# Side-chain replacements in a minibinder against an anti-sigma factor antagonist

A lone phenylalanine is the only aromatic residue at the binding site on this target, an anti-sigma factor antagonist from Spirochaetota. The rest of the mostly helical surface combines aliphatic, small polar and charged side chains. The binder is a 93-residue minibinder. All structures and binding outcomes described here come from computation rather than measurement.

Target sequence: MKYVLEEGKGSVTIKIEEELLNTQNSEELKTILNELYIKGNRQIEMDLSRVKATNSSGIGKILFFYKKLSEEGGSLKIKAISKDLKETFKLLRLDKLFNL

Starting design: SFYFVELFLYYEEVKKITSDPKEIQEQLAARLDQLAKKDDPNNRAYLKDGKIVLEIYEPDLSEKEKQALKKQYEGEGEDFPELNGVPFEIIVN

The two are predicted to dock like this:
């Protein structure tokens, strides 16, 4: 999976450089997010501006880490999102959860 | 289809009302049936032998394609650890 990590003050941003977040590359996303978590990151931002579509597996990984970080006083935020993916999030009522 | 995302969100609401595992399974099966029927009225979901069964109607798929779709749904269900304690069975007809 193509991605870029940018470390900020107190947070880390992962930018997904894929147009499709599918079952296979969402497993890679899970591995990357888990590695960030194990290293102690609790404030994670996602840039999904290049992601045009996803499936249940992609959203599942995002929701899992959202809940995991929230329960520990951290956060998973969506820093940017494409128009098409935002419409998918709205249909699933995830827009309020992520303040989109 | 986003059945397991919708079920995950619904499960979070049901947990606020009850902690009874059987009642949770009944509510999830009923919701899944509603969601599946929106896509095709021949789809159905129900509780059987302690499992939530999801039946997807795809009469035009080959047996190979039906097996692939079944595995896809099984994998999607496994992406939601909160639901992993709820047994699911996928049937593609």

Each round makes replacements in the parent, the best design so far, and is compared with it.

## 1. L28G

L28G leaves predicted binding about unchanged. This position in binder helix 2 has no stable contact with the target as either leucine or glycine. Elsewhere, binder E6 and E82 stop packing on target L92 and K67, at little apparent cost. The parent is retained.

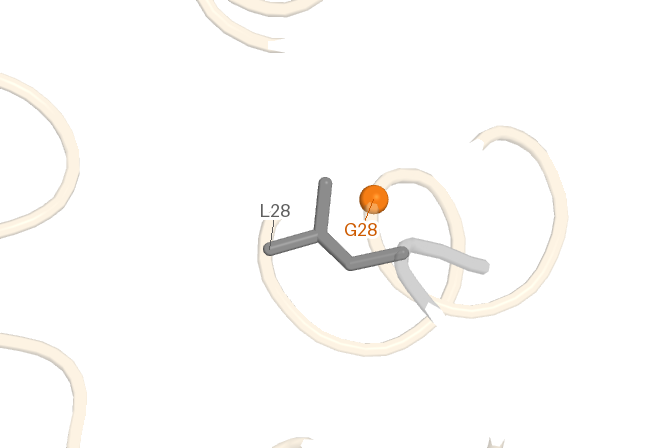
Close-up of L28G, with no target residue near enough to draw; in the close-ups, old side chains are gray, new ones orange and target residues blue. Throughout, dashed lines are the polar contacts of just the one model drawn; only those that persist from model to model count as bonds in the text.

## 2. F2L and E12R

With F2L and E12R, predicted binding is reduced. In the parent, binder F2 lies in the N-terminal loop against target N55, S56, I59 and L92, while E12 in helix 1 forms a salt bridge with target K67. The variant cannot be placed reliably on the target and is discarded. A smaller side chain at position 2 or a positive charge facing K67 could be responsible.

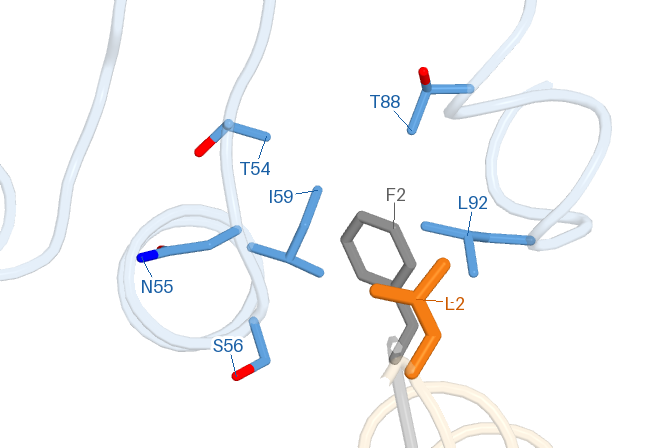
F2L with target N55, S56, I59, T88 and L92.

## 3. F8Y and E82L

Computed binding holds roughly level after F8Y and E82L. Tyrosine at position 8 in binder helix 1 rests on target L63, as phenylalanine does. In helix 3, leucine gives up the packing of E82 against target K67. The pair is tolerated but not carried forward.

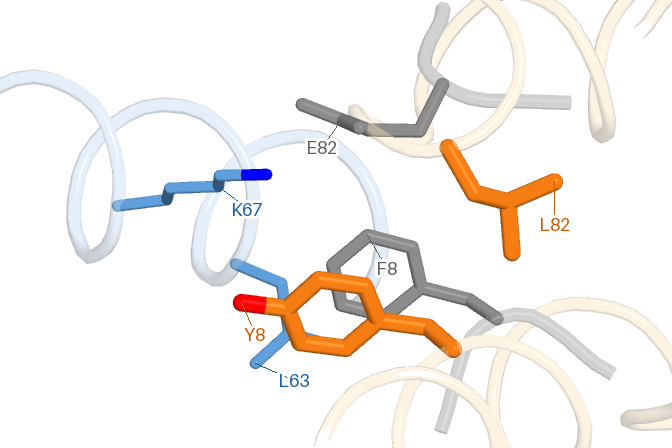
F8Y and E82L with target L63 and K67.

## 4. V5L and E6D

V5L together with E6D is predicted to weaken binding. Both lie in binder helix 1, where V5 contacts target S56 and I59, and E6 contacts target L92 and forms a salt bridge with R93. The variant's position on the target is uncertain. Leucine may crowd the space, or the shorter aspartate may fall short of R93. Neither is kept.

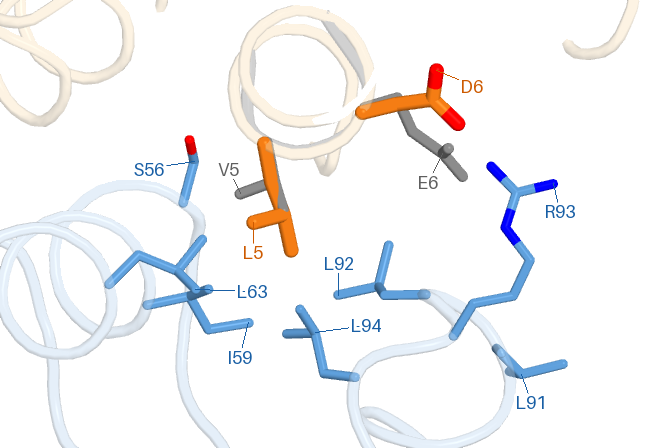
V5L and E6D laid onto the earlier design's pose, with target S56, I59, L92 and R93.

## 5. K15N and R31Q

Predicted affinity stays about the same with K15N and R31Q. Binder K15 in helix 1 and R31 in helix 2 sit near like charges, target K67 and R93 respectively. Their neutral replacements make no lasting target contact. Any repulsion in the parent therefore seems minor, and the parent stands.

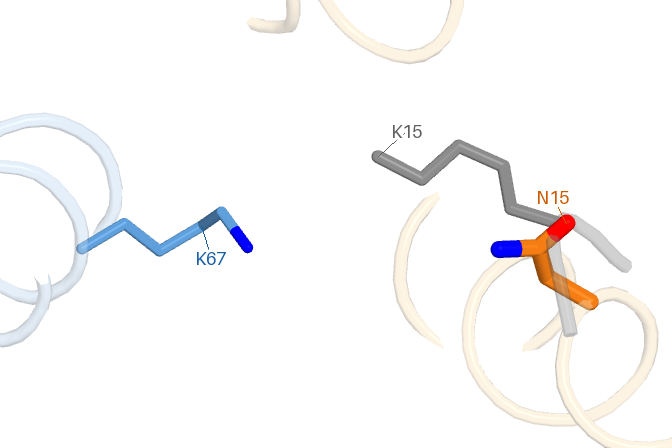
K15N with target K67.

## 6. F2S

Computed binding goes down with F2S, which is dropped. Serine removes the ring that lies against target N55, S56, I59 and L92, and no dependable binding arrangement emerges. A small polar side chain probably cannot cover the nonpolar surface of I59 and L92.

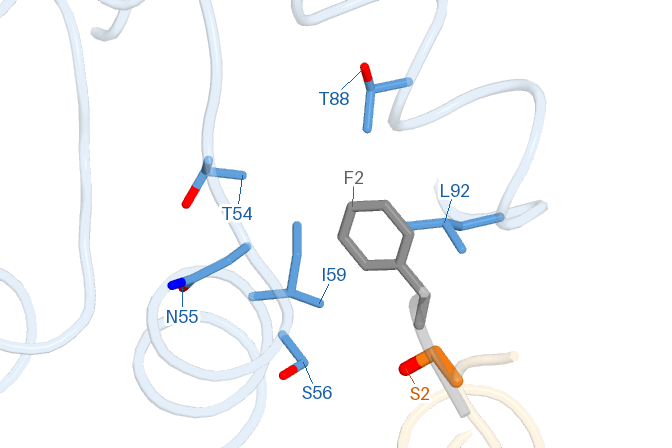
F2S with target N55, S56, I59 and L92.

## 7. E12A and D79N

E12A and D79N decrease predicted affinity. Binder E12 pairs with target K67, while D79 in helix 3 pairs with K61 and hydrogen-bonds to S57, although it also lies near the acidic E27. The variant has no well-defined placement and is set aside. Losing the charges that face the lysines is a plausible cause, but the contribution of each is unresolved.

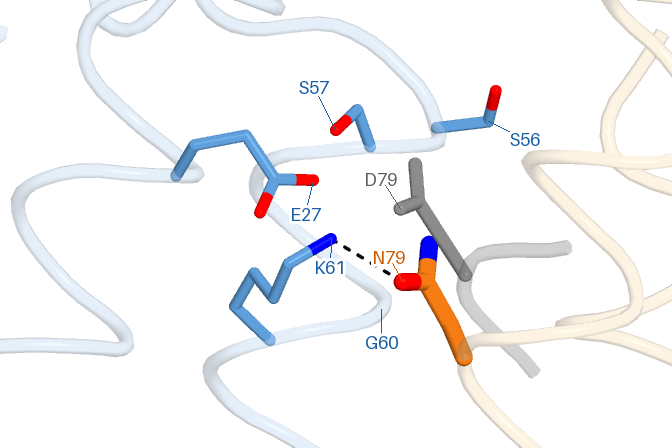
D79N with target E27, S57 and K61.

## 8. F80L

F80L has little effect on predicted binding. Binder F80 in helix 3 lies over target G60, whose lack of a side chain leaves room for a ring. Leucine only grazes that glycine, suggesting that close packing here is not essential to this parent, which is retained.

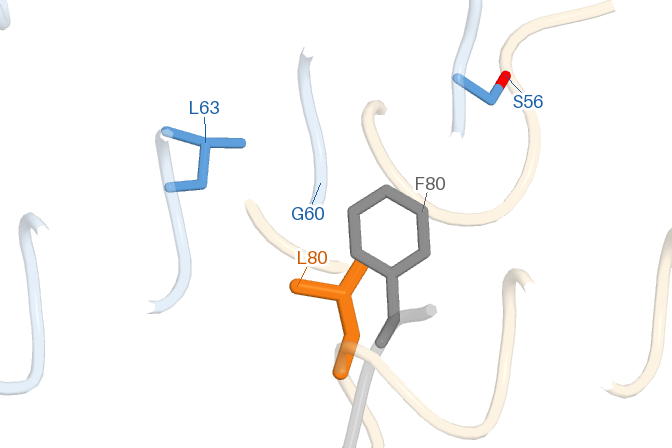
F80L with target S56, G60 and L63.

## 9. F2N

F2N is predicted to weaken binding and is not kept. Asparagine replaces the binder ring beside target I59 and L92, and the complex is no longer modelled with confidence. As with serine, a polar group appears to be a poor substitute on this patch.

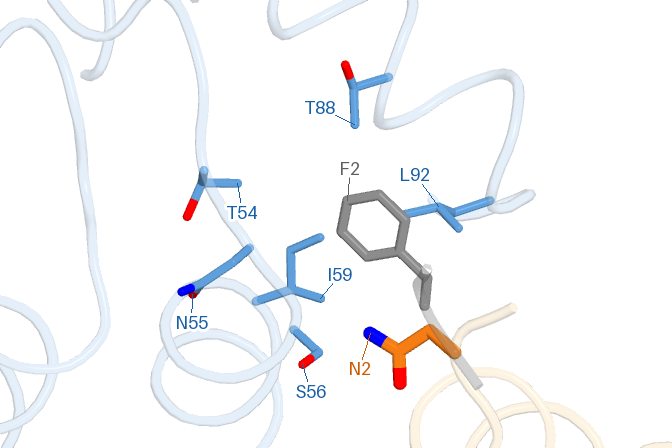
F2N with target N55, S56, I59 and L92.

## 10. F2L and F8Y

With F2L and F8Y, predicted binding is improved, and the variant becomes the parent. Binder L2 contacts target N55 and T88, leaving S56, I59 and L92. Position 8 trades packing on target L63 for a hydrogen bond to K67, a role suited to the tyrosine hydroxyl.

The binder backbone at S1 and F4 also gains hydrogen bonds to target S56. The E12 salt bridge is lost, as are the like-charge approaches of binder K15 and R31. Each replacement appeared earlier with a different partner and no gain, so context seems to matter.

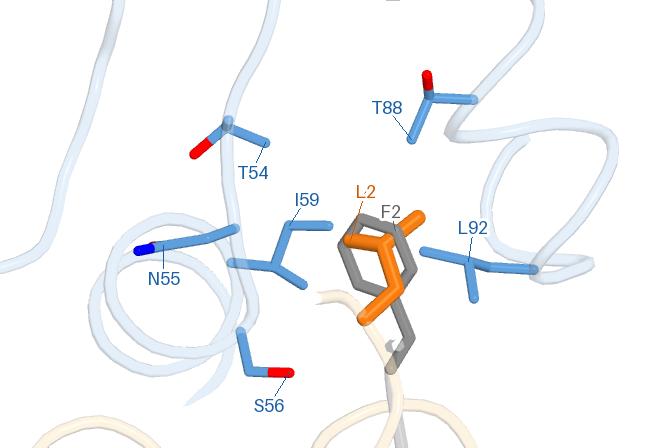
F2L with target N55, S56, I59, T88 and L92.

## 11. Y8F

Predicted affinity decreases sharply with Y8F. The replacement removes only the hydroxyl from the binder side chain that hydrogen-bonds to target K67, yet the binder can no longer be positioned reliably. This isolates the hydroxyl as important when position 2 is leucine. Y8 stays.

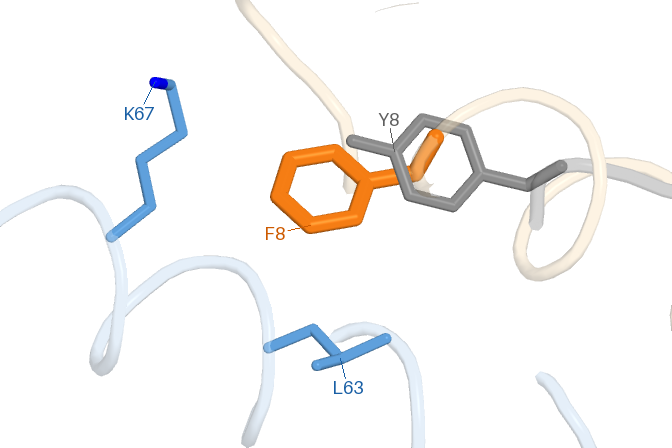
Y8F with target L63 and K67.

## 12. P81R

P81R is predicted to strengthen binding greatly and gives the new parent. At this position in binder helix 3, neither the parent's proline nor the arginine holds a steady target contact. Instead, the binder shifts. Its L2 moves from target N55 and T88 to S56 and L92, Y8 regains packing on L63, and S1 loses its bond to the S56 backbone.

Removing proline may let the helix settle differently, but the contacts do not establish the cause.

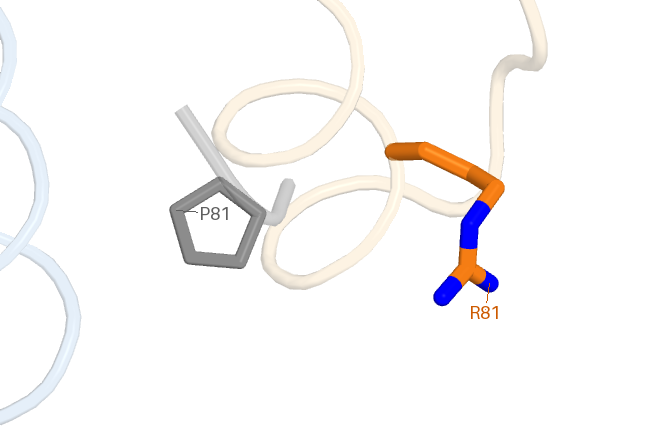
P81R with the old binder laid onto the new pose; no target residue is near enough to draw.

## 13. E76A

Computed binding goes down steeply with E76A. From binder helix 3, E76 packs against target S56 and S57, hydrogen-bonding to both and to the S57 backbone. Alanine loses all of this, and new packing of binder L83 on target K67 does not compensate. The carboxylate, a good acceptor for hydroxyl and backbone amide donors, probably anchors the helix. E76 is retained.

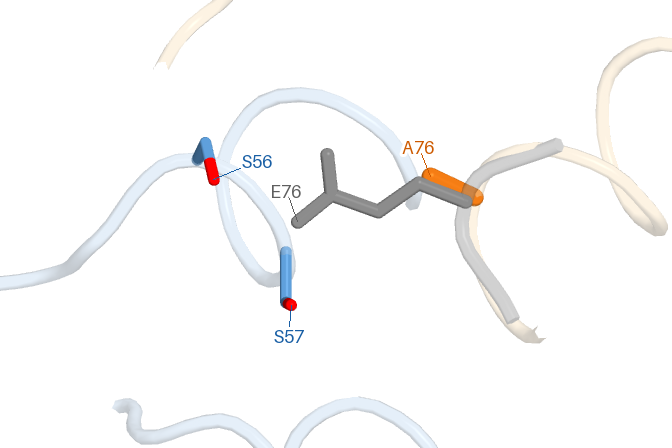
E76A with target S56 and S57.

## 14. F80K

Predicted binding is greatly reduced by F80K, which is discarded. In this parent, binder F80 rests against target F64, whereas the lysine variant has no trustworthy placement. Lysine replaces a nonpolar ring with a positive charge near a lysine-rich surface. Given the tolerance of leucine in an earlier parent, nonpolar character may matter more than aromaticity.

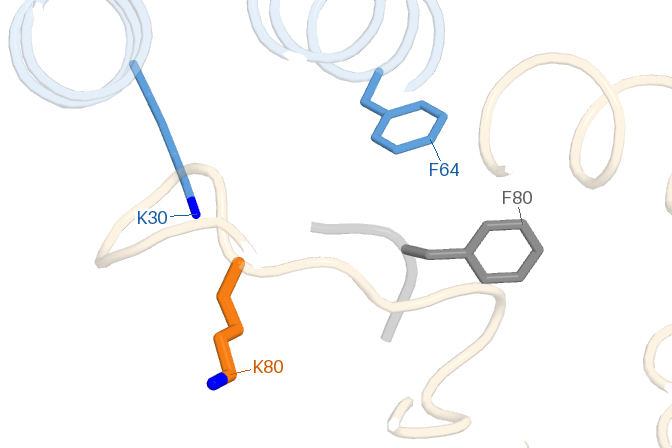
F80K laid onto the earlier design's pose, with target K30 and F64.

## 15. L2F

L2F increases predicted affinity and is carried forward. Binder L2 touches target S56 and L92, while phenylalanine also reaches N55 and I59. Binder E6 and E12 regain their salt bridges with target R93 and K67, and binder L83 packs on K67. The larger ring probably fills the patch better and helps seat helix 1.

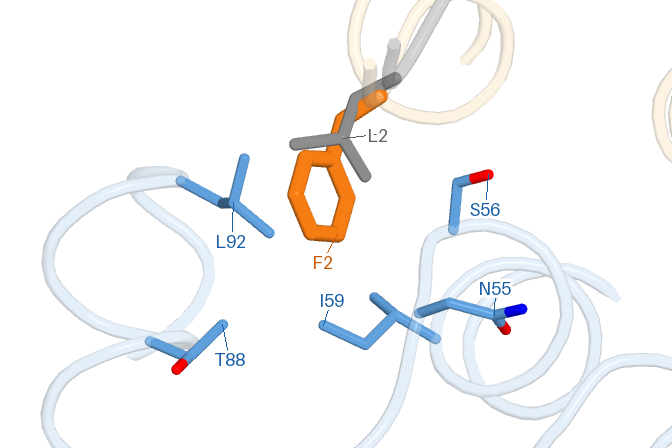
L2F with target N55, S56, I59 and L92.

## 16. F2K

F2K is predicted to weaken binding substantially. Lysine makes only a glancing contact with target S56 and leaves N55, I59 and L92. Binder Y8 also loses its packing on target F64, and Q72 in helix 3 loses its hydrogen bond to target T23. A charged, flexible side chain appears unable to hold this end of the interface, so F2 stays.

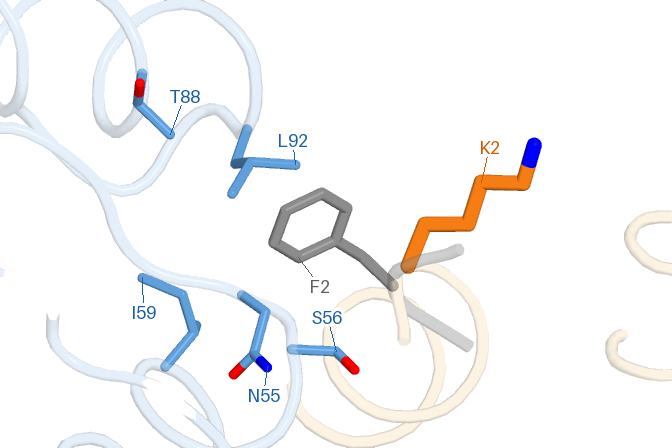
F2K with target N55, S56, I59 and L92.

## 17. F2Y and E76K

With F2Y and E76K, computed binding goes down markedly. Binder Y2 contacts the same target residues as F2. K76 keeps a hydrogen bond to target S56 but loses S57. The salt bridge from binder E6 to target R93 disappears, as do the contacts of binder Q72 with target T23.

The E76A result makes E76K the likelier cause, since lysine cannot accept hydrogen bonds as glutamate does, but a cost from tyrosine is not excluded. The parent is retained.

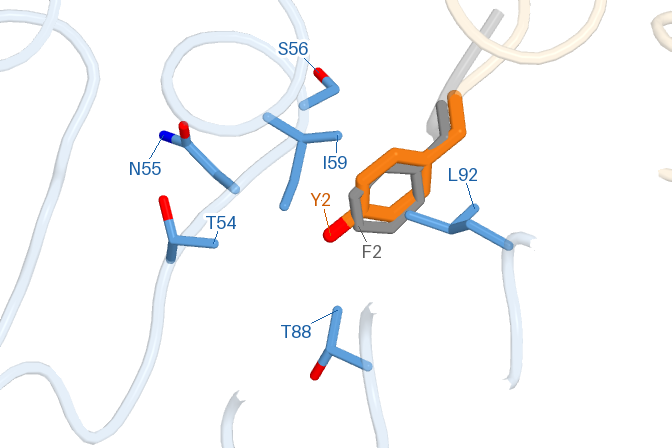
F2Y with target N55, S56, I59 and L92.

## The final design

The best design comes from round 15 and differs from the start by F8Y and P81R. Its predicted binding is greatly improved, and its interface is modelled with confidence.

Final sequence: SFYFVELYLYYEEVKKITSDPKEIQEQLAARLDQLAKKDDPNNRAYLKDGKIVLEIYEPDLSEKEKQALKKQYEGEGEDFRELNGVPFEIIVN

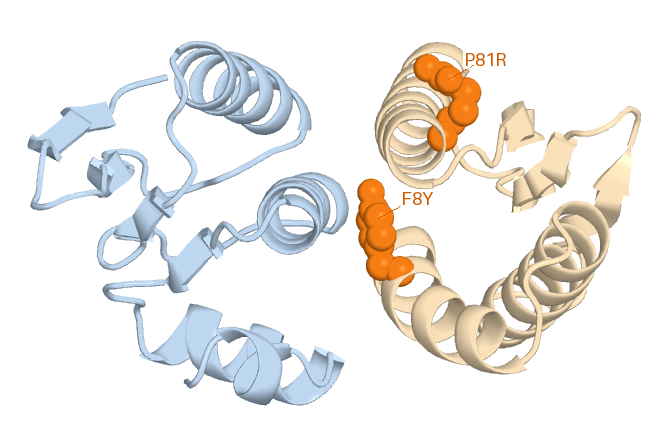
The final complex, with the target pale blue, the binder pale orange and side chains that differ from the start as orange spheres.

## What the target wants from a binder

The predictions favor phenylalanine at binder position 2, covering target N55, S56, I59 and L92, and glutamate at 76, accepting hydrogen bonds from target S56 and S57. They also favor tyrosine at 8, which finally packs on target L63, F64 and K67, although its hydroxyl is shown to matter only alongside L2. Arginine is preferred to proline at 81, apparently for an indirect reason.

In the final model, nonpolar binder V5 and L9 meet target I59 and L94, and binder L83 meets F64. Acidic side chains complement the target's basic residues: binder E6 pairs with R93, E12 with K67, D79 with K30 and K61, and E82 with K30. Their individual contributions are not isolated.

The predictions argue against serine, asparagine or lysine at binder position 2, loss of the carboxylate at 76, and lysine at 80. They also disfavor V5L with E6D and E12A with D79N. Removing the like charges at binder positions 15 and 31 brings no computed benefit.